The target was a WD40 repeat-like protein from Rhizoctonia solani.

Target sequence: MVVHEGHTDTINSVTFSPDGKSVVSGSDDNTVRMWNANSSSPIGEPLEGHSSYVQSVSYSPLGNLIASGSWDNTIRLWDPSTGQQSGDILKGDHTFFSVAFAPDAKLIASGGGSSYSPTGSAVQLWDVQTRKAALILT

Starting nanobody, numbered sequentially along the chain: QVQLVESGGGLVQAGGSLRLSCVVSGSISKKPIMGWYRQAPGKQRELVAAINPADVTYYVDSVKGRFTISKDNAKKTVYLQMNSLKPEDTADYFCNLEDYGYPRTDVWGQGTQVTVSS

Predicted structure:
Amino acid sequence: MVVHEGHTDTINSVTFSPDGKSVVSGSDDNTVRMWNANSSSPIGEPLEGHSSYVQSVSYSPLGNLIASGSWDNTIRLWDPSTGQQSGDILKGDHTFFSVAFAPDAKLIASGGGSSYSPTGSAVQLWDVQTRKAALILT
Amino acid sequence: QVQLVESGGGLVQAGGSLRLSCVVSGSISKKPIMGWYRQAPGKQRELVAAINPADVTYYVDSVKGRFTISKDNAKKTVYLQMNSLKPEDTADYFCNLEDYGYPRTDVWGQGTQVTVSS
């Protein structure tokens, strides 16, 4: 039986909104999707923009942003209330395998890279307000 | 099970060009990262270039603008086009596959020699 109401490929990452009422997911189908936690139904349309696998998602503790890290070497930020990309793309020189908001929502930590990345395997911190890299931890 | 066979090395004068090929045999997932490394005598193996499934490429600074990595999925082949070659590019060149499927695997070819004369 092949009945599917959402993602068309592997789901790599899921997380709850801070109020627990929704779930966000990232997939090898290049999309981020939002779901009602109580009804299992989708919220809005898929969040499209990534040109490759979405490996990790994180929800801001303020409830106002979703971050997605991708094999397309970008982190994108999304407004969950509109379903649209919010502000500038965070561009790196490596695959972003993991993203996470800081508890005060002012920073995003990203993990990524590989032996193939010019930066190597690194943790980067990004300033949410400016959309710019703040620090590289090696 | 998965094997990589490099070809295309040889002797070339400085300023010349070579194209390396790496043919993959066996099964790979949809999450391979493939790349080229090089190793000069007495030196450690170093990354040269890599390409992911989205055709996003990575290059070490010393080859940017001179080398181009590409792939042909139908032929299961990864290429390294090397232009404007310098004597310091002389090395054994190795193809590598890091397959991020399950299980994760890391496979190396046996290498192809590139010699750039001045």

All structures and effects on binding described here came from computer prediction, and none were measured.

The first design carried p.Asn52Gln in the binder's CDR2, where Asn52 had hydrogen-bonded to the backbone of target Trp71. It was likely a better binder than the starting nanobody and became the best design so far. Gln52 kept that bond, added others to target Asn73, Thr95 and Tyr116, and rested against Tyr116. Elsewhere, binder Lys30 gained a salt bridge to target Asp28. Glutamine is one methylene longer than asparagine, which probably let the same amide group reach more partners.

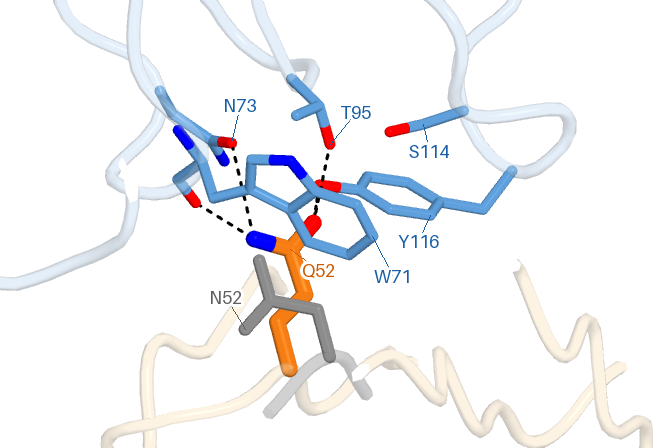
The site of p.Asn52Gln near target Trp71, Asn73, Thr95 and Tyr116, with the old side chain gray, the new one orange and target residues blue. These views use one predicted model apiece and draw its polar contacts as dashes; the description keeps to bonds found in a majority of the models.

The next design added p.Lys31Arg/p.Asn96Arg. Binder Lys31, in CDR1, had formed a salt bridge with target Asp28 and lain against Tyr53 and Trp71, while binder Asn96, in CDR3, had no consistent contact. The predicted hold on the target was tighter, and both mutations were carried forward. Arg31 preserved the lysine's contacts and added a hydrogen bond to target Asn12, and Arg96 bonded to target Ser115. Arginine's flat, charged tip can donate several hydrogen bonds and sits well beside aromatic rings, which may have helped. Because the mutations arrived together, neither could be given the credit alone.

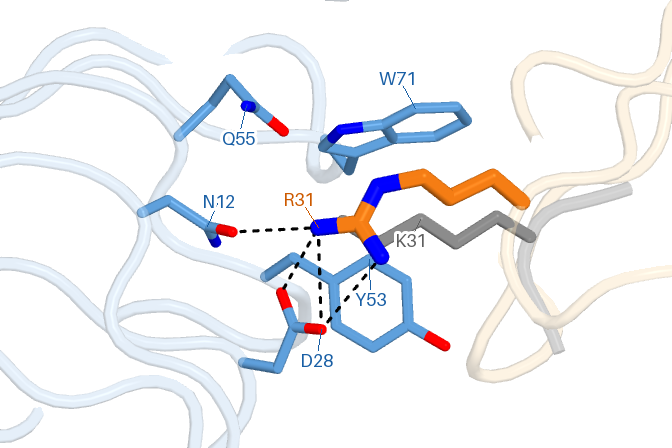
The p.Lys31Arg site with target Asn12, Asp28, Tyr53 and Trp71.

Then p.Arg31Met/p.Tyr100His was examined. Binder Arg31 had engaged target Asn12, Asp28, Tyr53 and Trp71. Binder Tyr100, in CDR3, had packed against target Trp71, Phe97 and Gly113 and hydrogen-bonded to the Gly113 backbone. Predicted binding was greatly diminished, and the pair was dropped. Met31 made only a backbone hydrogen bond to target Tyr53, and His100 touched Phe97 and Ser114. Binder Lys30 shifted away from target Asp9, and binder Gln52 lost its bond to Trp71. Removing a charge and shrinking a ring could both have been costly, but this design could not separate the two.

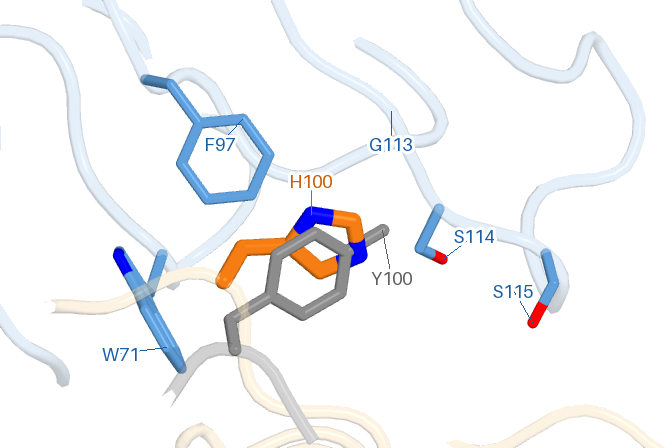
The p.Tyr100His site with target Trp71, Phe97, Gly113 and Ser114.

The mutation p.Gln52Asn restored the original residue, now alongside the two arginines. Binder Gln52 had been bonding to target Asn73, Tyr116 and the Trp71 backbone. The reversal was predicted to make the nanobody bind worse, so glutamine stayed. Asn52 retained only the Trp71 bond, and binder Arg96 lost its bond to target Ser115. This agreed with the first design and again suggested that the amide needed the longer reach.

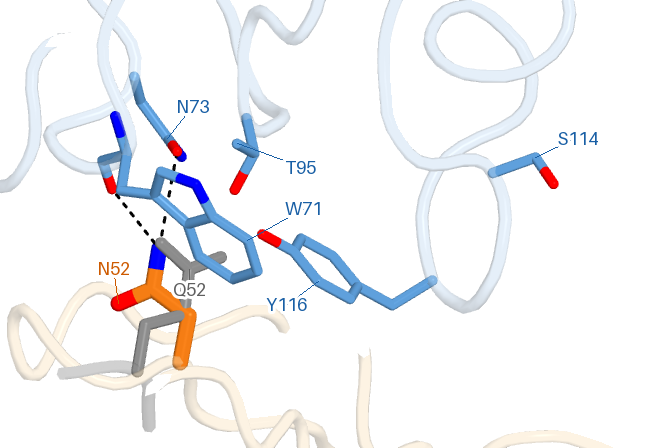
The p.Gln52Asn site with target Trp71, Asn73, Thr95 and Tyr116.

With p.Arg31Ser, the binder gave up the side chain that had paired with target Asp28, bonded to Asn12 and leaned on Tyr53 and Trp71. The result was much weaker predicted binding, and the mutation was discarded. The nanobody could not be placed on the target with confidence, so no new contacts could be read. Serine is short and uncharged, and the inference was that position 31 needed a long, positive side chain to anchor it near Asp28.

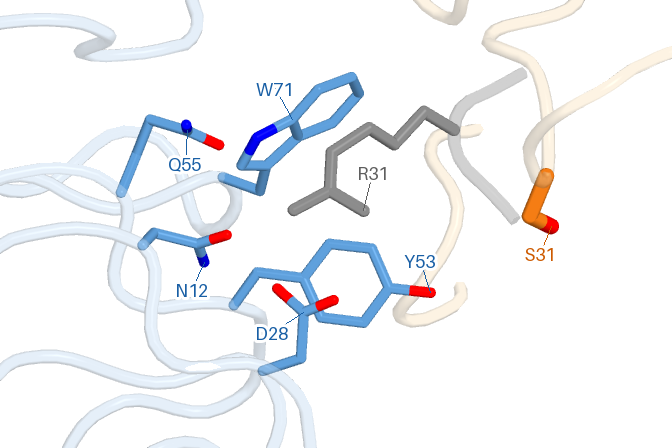
The p.Arg31Ser variant laid onto the earlier design's pose, with target Asn12, Asp28, Tyr53 and Trp71.

Next came p.Tyr58Val in CDR2, where binder Tyr58 had rested on target Asp93 and Tyr116. This was likely a better binder than the best design so far, and it took that place. Val58 touched only Tyr116, and binder Gln52 stopped packing against that ring, though it kept its hydrogen bond there. The contacts did not explain the gain. A compact hydrophobic group may simply have fitted more comfortably beside Tyr116.

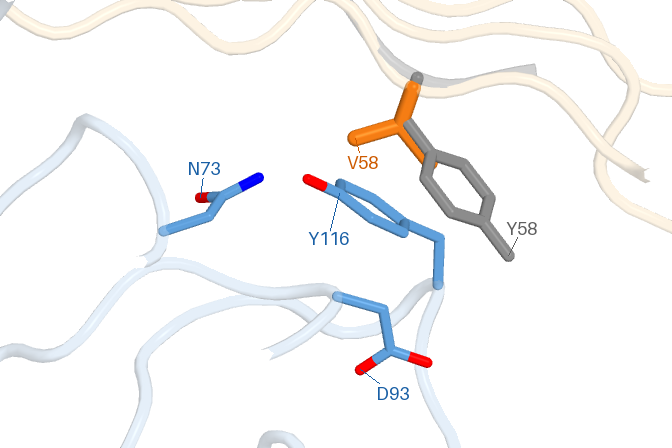
The p.Tyr58Val site with target Asn73, Asp93 and Tyr116.

The mutation p.Tyr102Leu altered a binder CDR3 residue that had no lasting contact with the target. The modelled hold was neither appreciably tighter nor looser, and Tyr102 was retained. Leu102 also stayed clear of the target, so exchanging a ring for an aliphatic side chain presumably had little to act on.

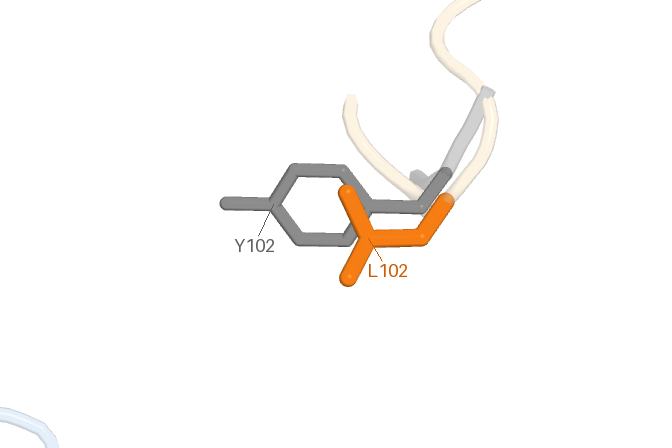
The p.Tyr102Leu site, with no target residue close enough to be drawn.

In CDR2, p.Pro53Ala was examined. Binder Pro53 had nestled against target Tyr53 and Trp71, and its backbone had hydrogen-bonded to target Ser52. Computed binding fell sharply, and proline was kept. Ala53 still touched target Tyr53 but lost both Trp71 and the Ser52 bond. Proline's ring restricts the backbone as well as offering a nonpolar surface, so it may have held the loop in the shape these contacts required.

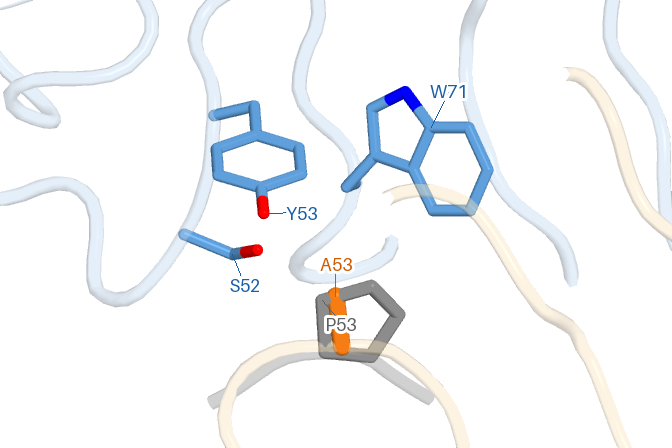
The p.Pro53Ala site with target Ser52, Tyr53 and Trp71.

A larger side chain entered the same position with p.Pro53Leu, again replacing the binder proline that met target Ser52, Tyr53 and Trp71. It was predicted to make the nanobody bind far worse and was not adopted. Leu53 packed against both aromatic residues, yet the Ser52 bond disappeared. Binder Ala54 also left target Ser52, and binder Lys30 lost its salt bridge to Asp28. Hydrophobic contact alone seemed insufficient, which pointed again to loop shape.

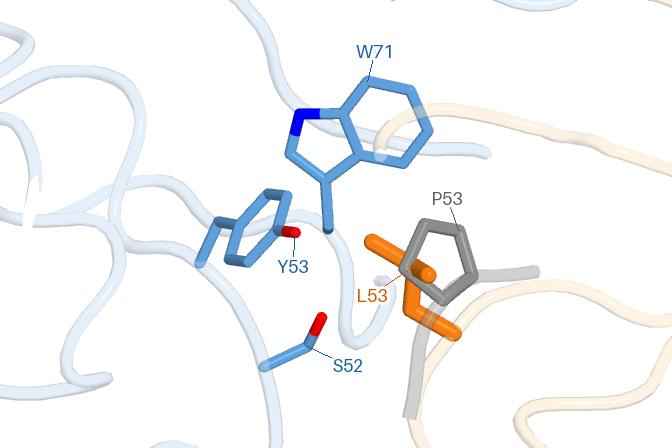
The p.Pro53Leu site with target Ser52, Tyr53 and Trp71.

With p.Tyr100Ser, the binder lost the ring that had lain against target Trp71, Phe97 and Gly113, in a residue that also bonded to the Gly113 backbone. This produced much weaker predicted binding, and tyrosine stayed. Ser100 only grazed Trp71, and a new hydrogen bond from binder Arg31 to target Gln55 did not compensate. Serine has a hydroxyl too, but probably lacked the reach and broad surface that this aromatic patch needed.

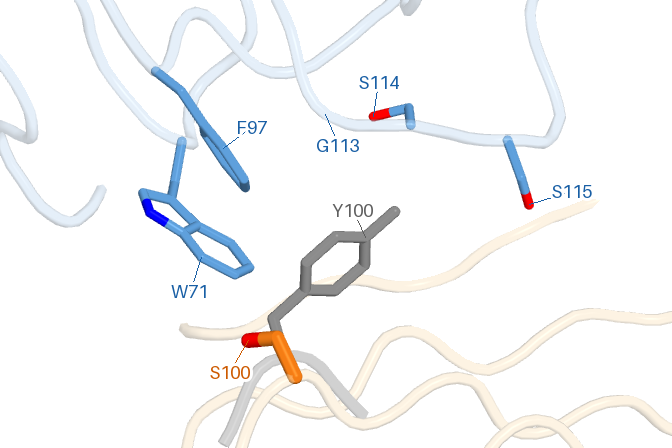
The p.Tyr100Ser site with target Trp71, Phe97 and Gly113.

The mutation p.Val56Ala shortened a binder CDR2 residue that had packed against target Asp72. It likely gave a far poorer binder than the best design so far and was set aside. Ala56 lost that contact and merely brushed target Trp71 and Asn73. Valine's branched side chain may have filled space at this edge of the interface, although one lost contact hardly explained so large a drop.

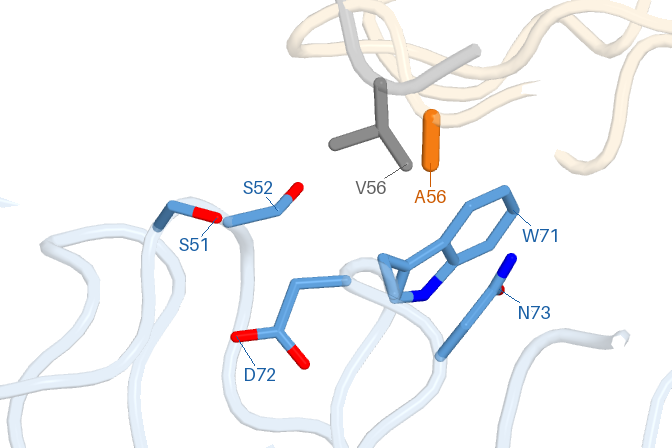
The p.Val56Ala site with target Trp71, Asp72 and Asn73.

Position 53 was revisited with p.Pro53Phe, putting an aromatic ring where binder proline had met target Ser52, Tyr53 and Trp71. The predicted grip was much looser, so proline remained. Phe53 scarcely reached target Tyr53, the Ser52 bond was absent, and binder Lys30 again parted from Asp28. Aromatic neighbours did not guarantee stacking, perhaps because the altered loop could not present the ring to them.

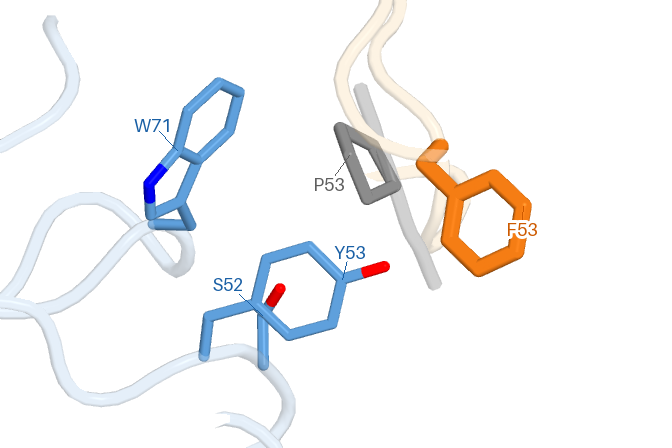
The p.Pro53Phe site with target Ser52, Tyr53 and Trp71.

In CDR1, p.Lys30Leu was examined. Binder Lys30 had formed salt bridges with target Asp9 and Asp28 and a backbone hydrogen bond to Tyr53. Predicted binding was diminished, and lysine was kept. Leu30 preserved the backbone bond, which needs no particular side chain, but lost both salt bridges. Binder Tyr100 gained a bond to the backbone of target Ser114. The likely cost was leaving an uncharged group beside two acidic residues.

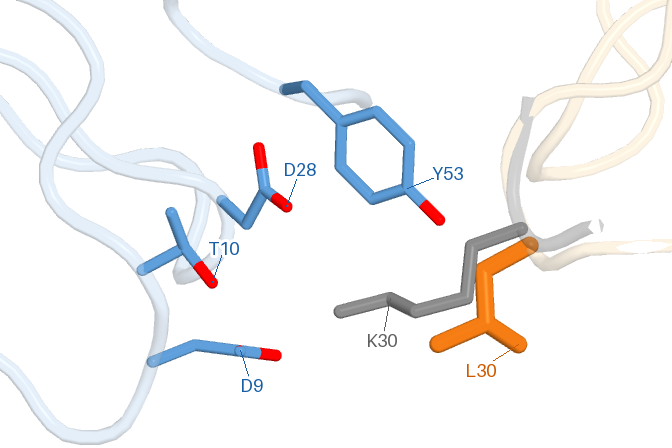
The p.Lys30Leu site with target Asp9, Thr10, Asp28 and Tyr53.

The mutation p.Pro53Tyr offered a ring with a hydroxyl in place of the binder proline's contacts with target Ser52, Tyr53 and Trp71. It was expected to make the nanobody bind far worse and was rejected. The new tyrosine made only glancing contact with the target's own Tyr53. As with leucine, binder Lys30 lost target Asp28 and binder Ala54 lost Ser52. Small, aliphatic and aromatic replacements had all forfeited the backbone bond to Ser52, supporting a structural role for proline.

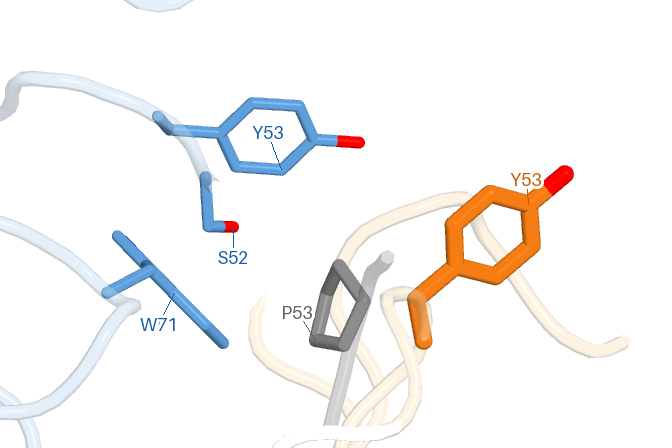
The p.Pro53Tyr site with target Ser52, Tyr53 and Trp71.

In CDR3, p.Glu98Lys reversed the charge of a binder residue that had hydrogen-bonded to both the side chain and backbone of target Ser115. Predicted binding was essentially unaltered, and Glu98 was retained. Lys98 lost the backbone bond but still bonded to Ser115. A serine hydroxyl can donate or accept a hydrogen bond, which may explain why either charge was tolerated.

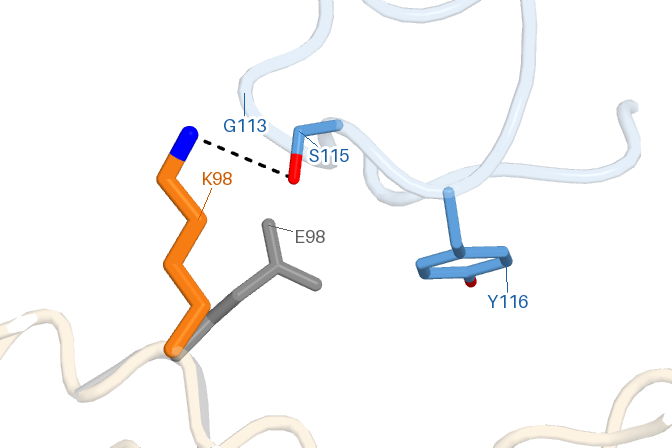
The p.Glu98Lys site with target Gly113, Ser115 and Tyr116.

The best design overall carried p.Lys31Arg/p.Asn52Gln/p.Tyr58Val/p.Asn96Arg. It was predicted to bind far better than the starting nanobody, with moderate confidence in the modelled interface.

Final sequence: QVQLVESGGGLVQAGGSLRLSCVVSGSISKRPIMGWYRQAPGKQRELVAAIQPADVTVYVDSVKGRFTISKDNAKKTVYLQMNSLKPEDTADYFCRLEDYGYPRTDVWGQGTQVTVSS

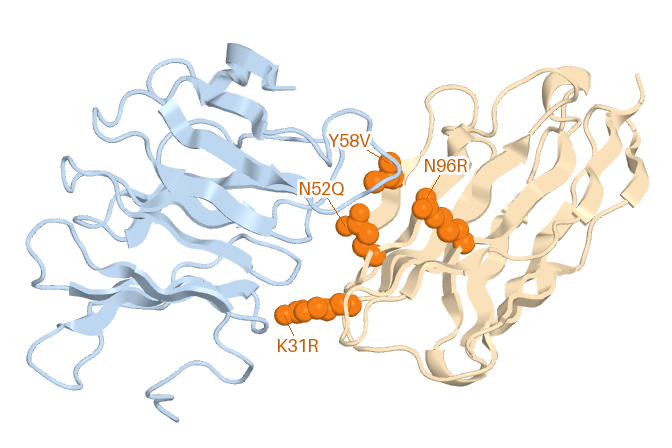
The whole final complex, with the target pale blue, the binder pale orange and side chains that differ from the start as orange spheres.

Taken together, the predictions favored long, positive side chains at binder positions 30 and 31, facing target Asp9 and Asp28, with Arg31 also reaching Asn12. Around target Tyr53, Trp71 and Phe97, they favored the binder's rigid Pro53 and broad Tyr100 ring. Binder position 52 did best with glutamine's longer amide, and position 56 with valine against target Asp72. Target Tyr116 was surrounded by binder Ile33, Tyr37, Leu47, Ala50 and Val58, though only position 58 was varied, and there valine was preferred to tyrosine. Binder Arg96 and Glu98 supplied hydrogen bonds to target Ser115, with either charge tolerated at 98, while position 102 appeared to matter little. The changes to avoid, by these predictions, were removing the positive charge at 30 or 31, replacing Pro53, and shortening the side chains at 52, 56 or 100.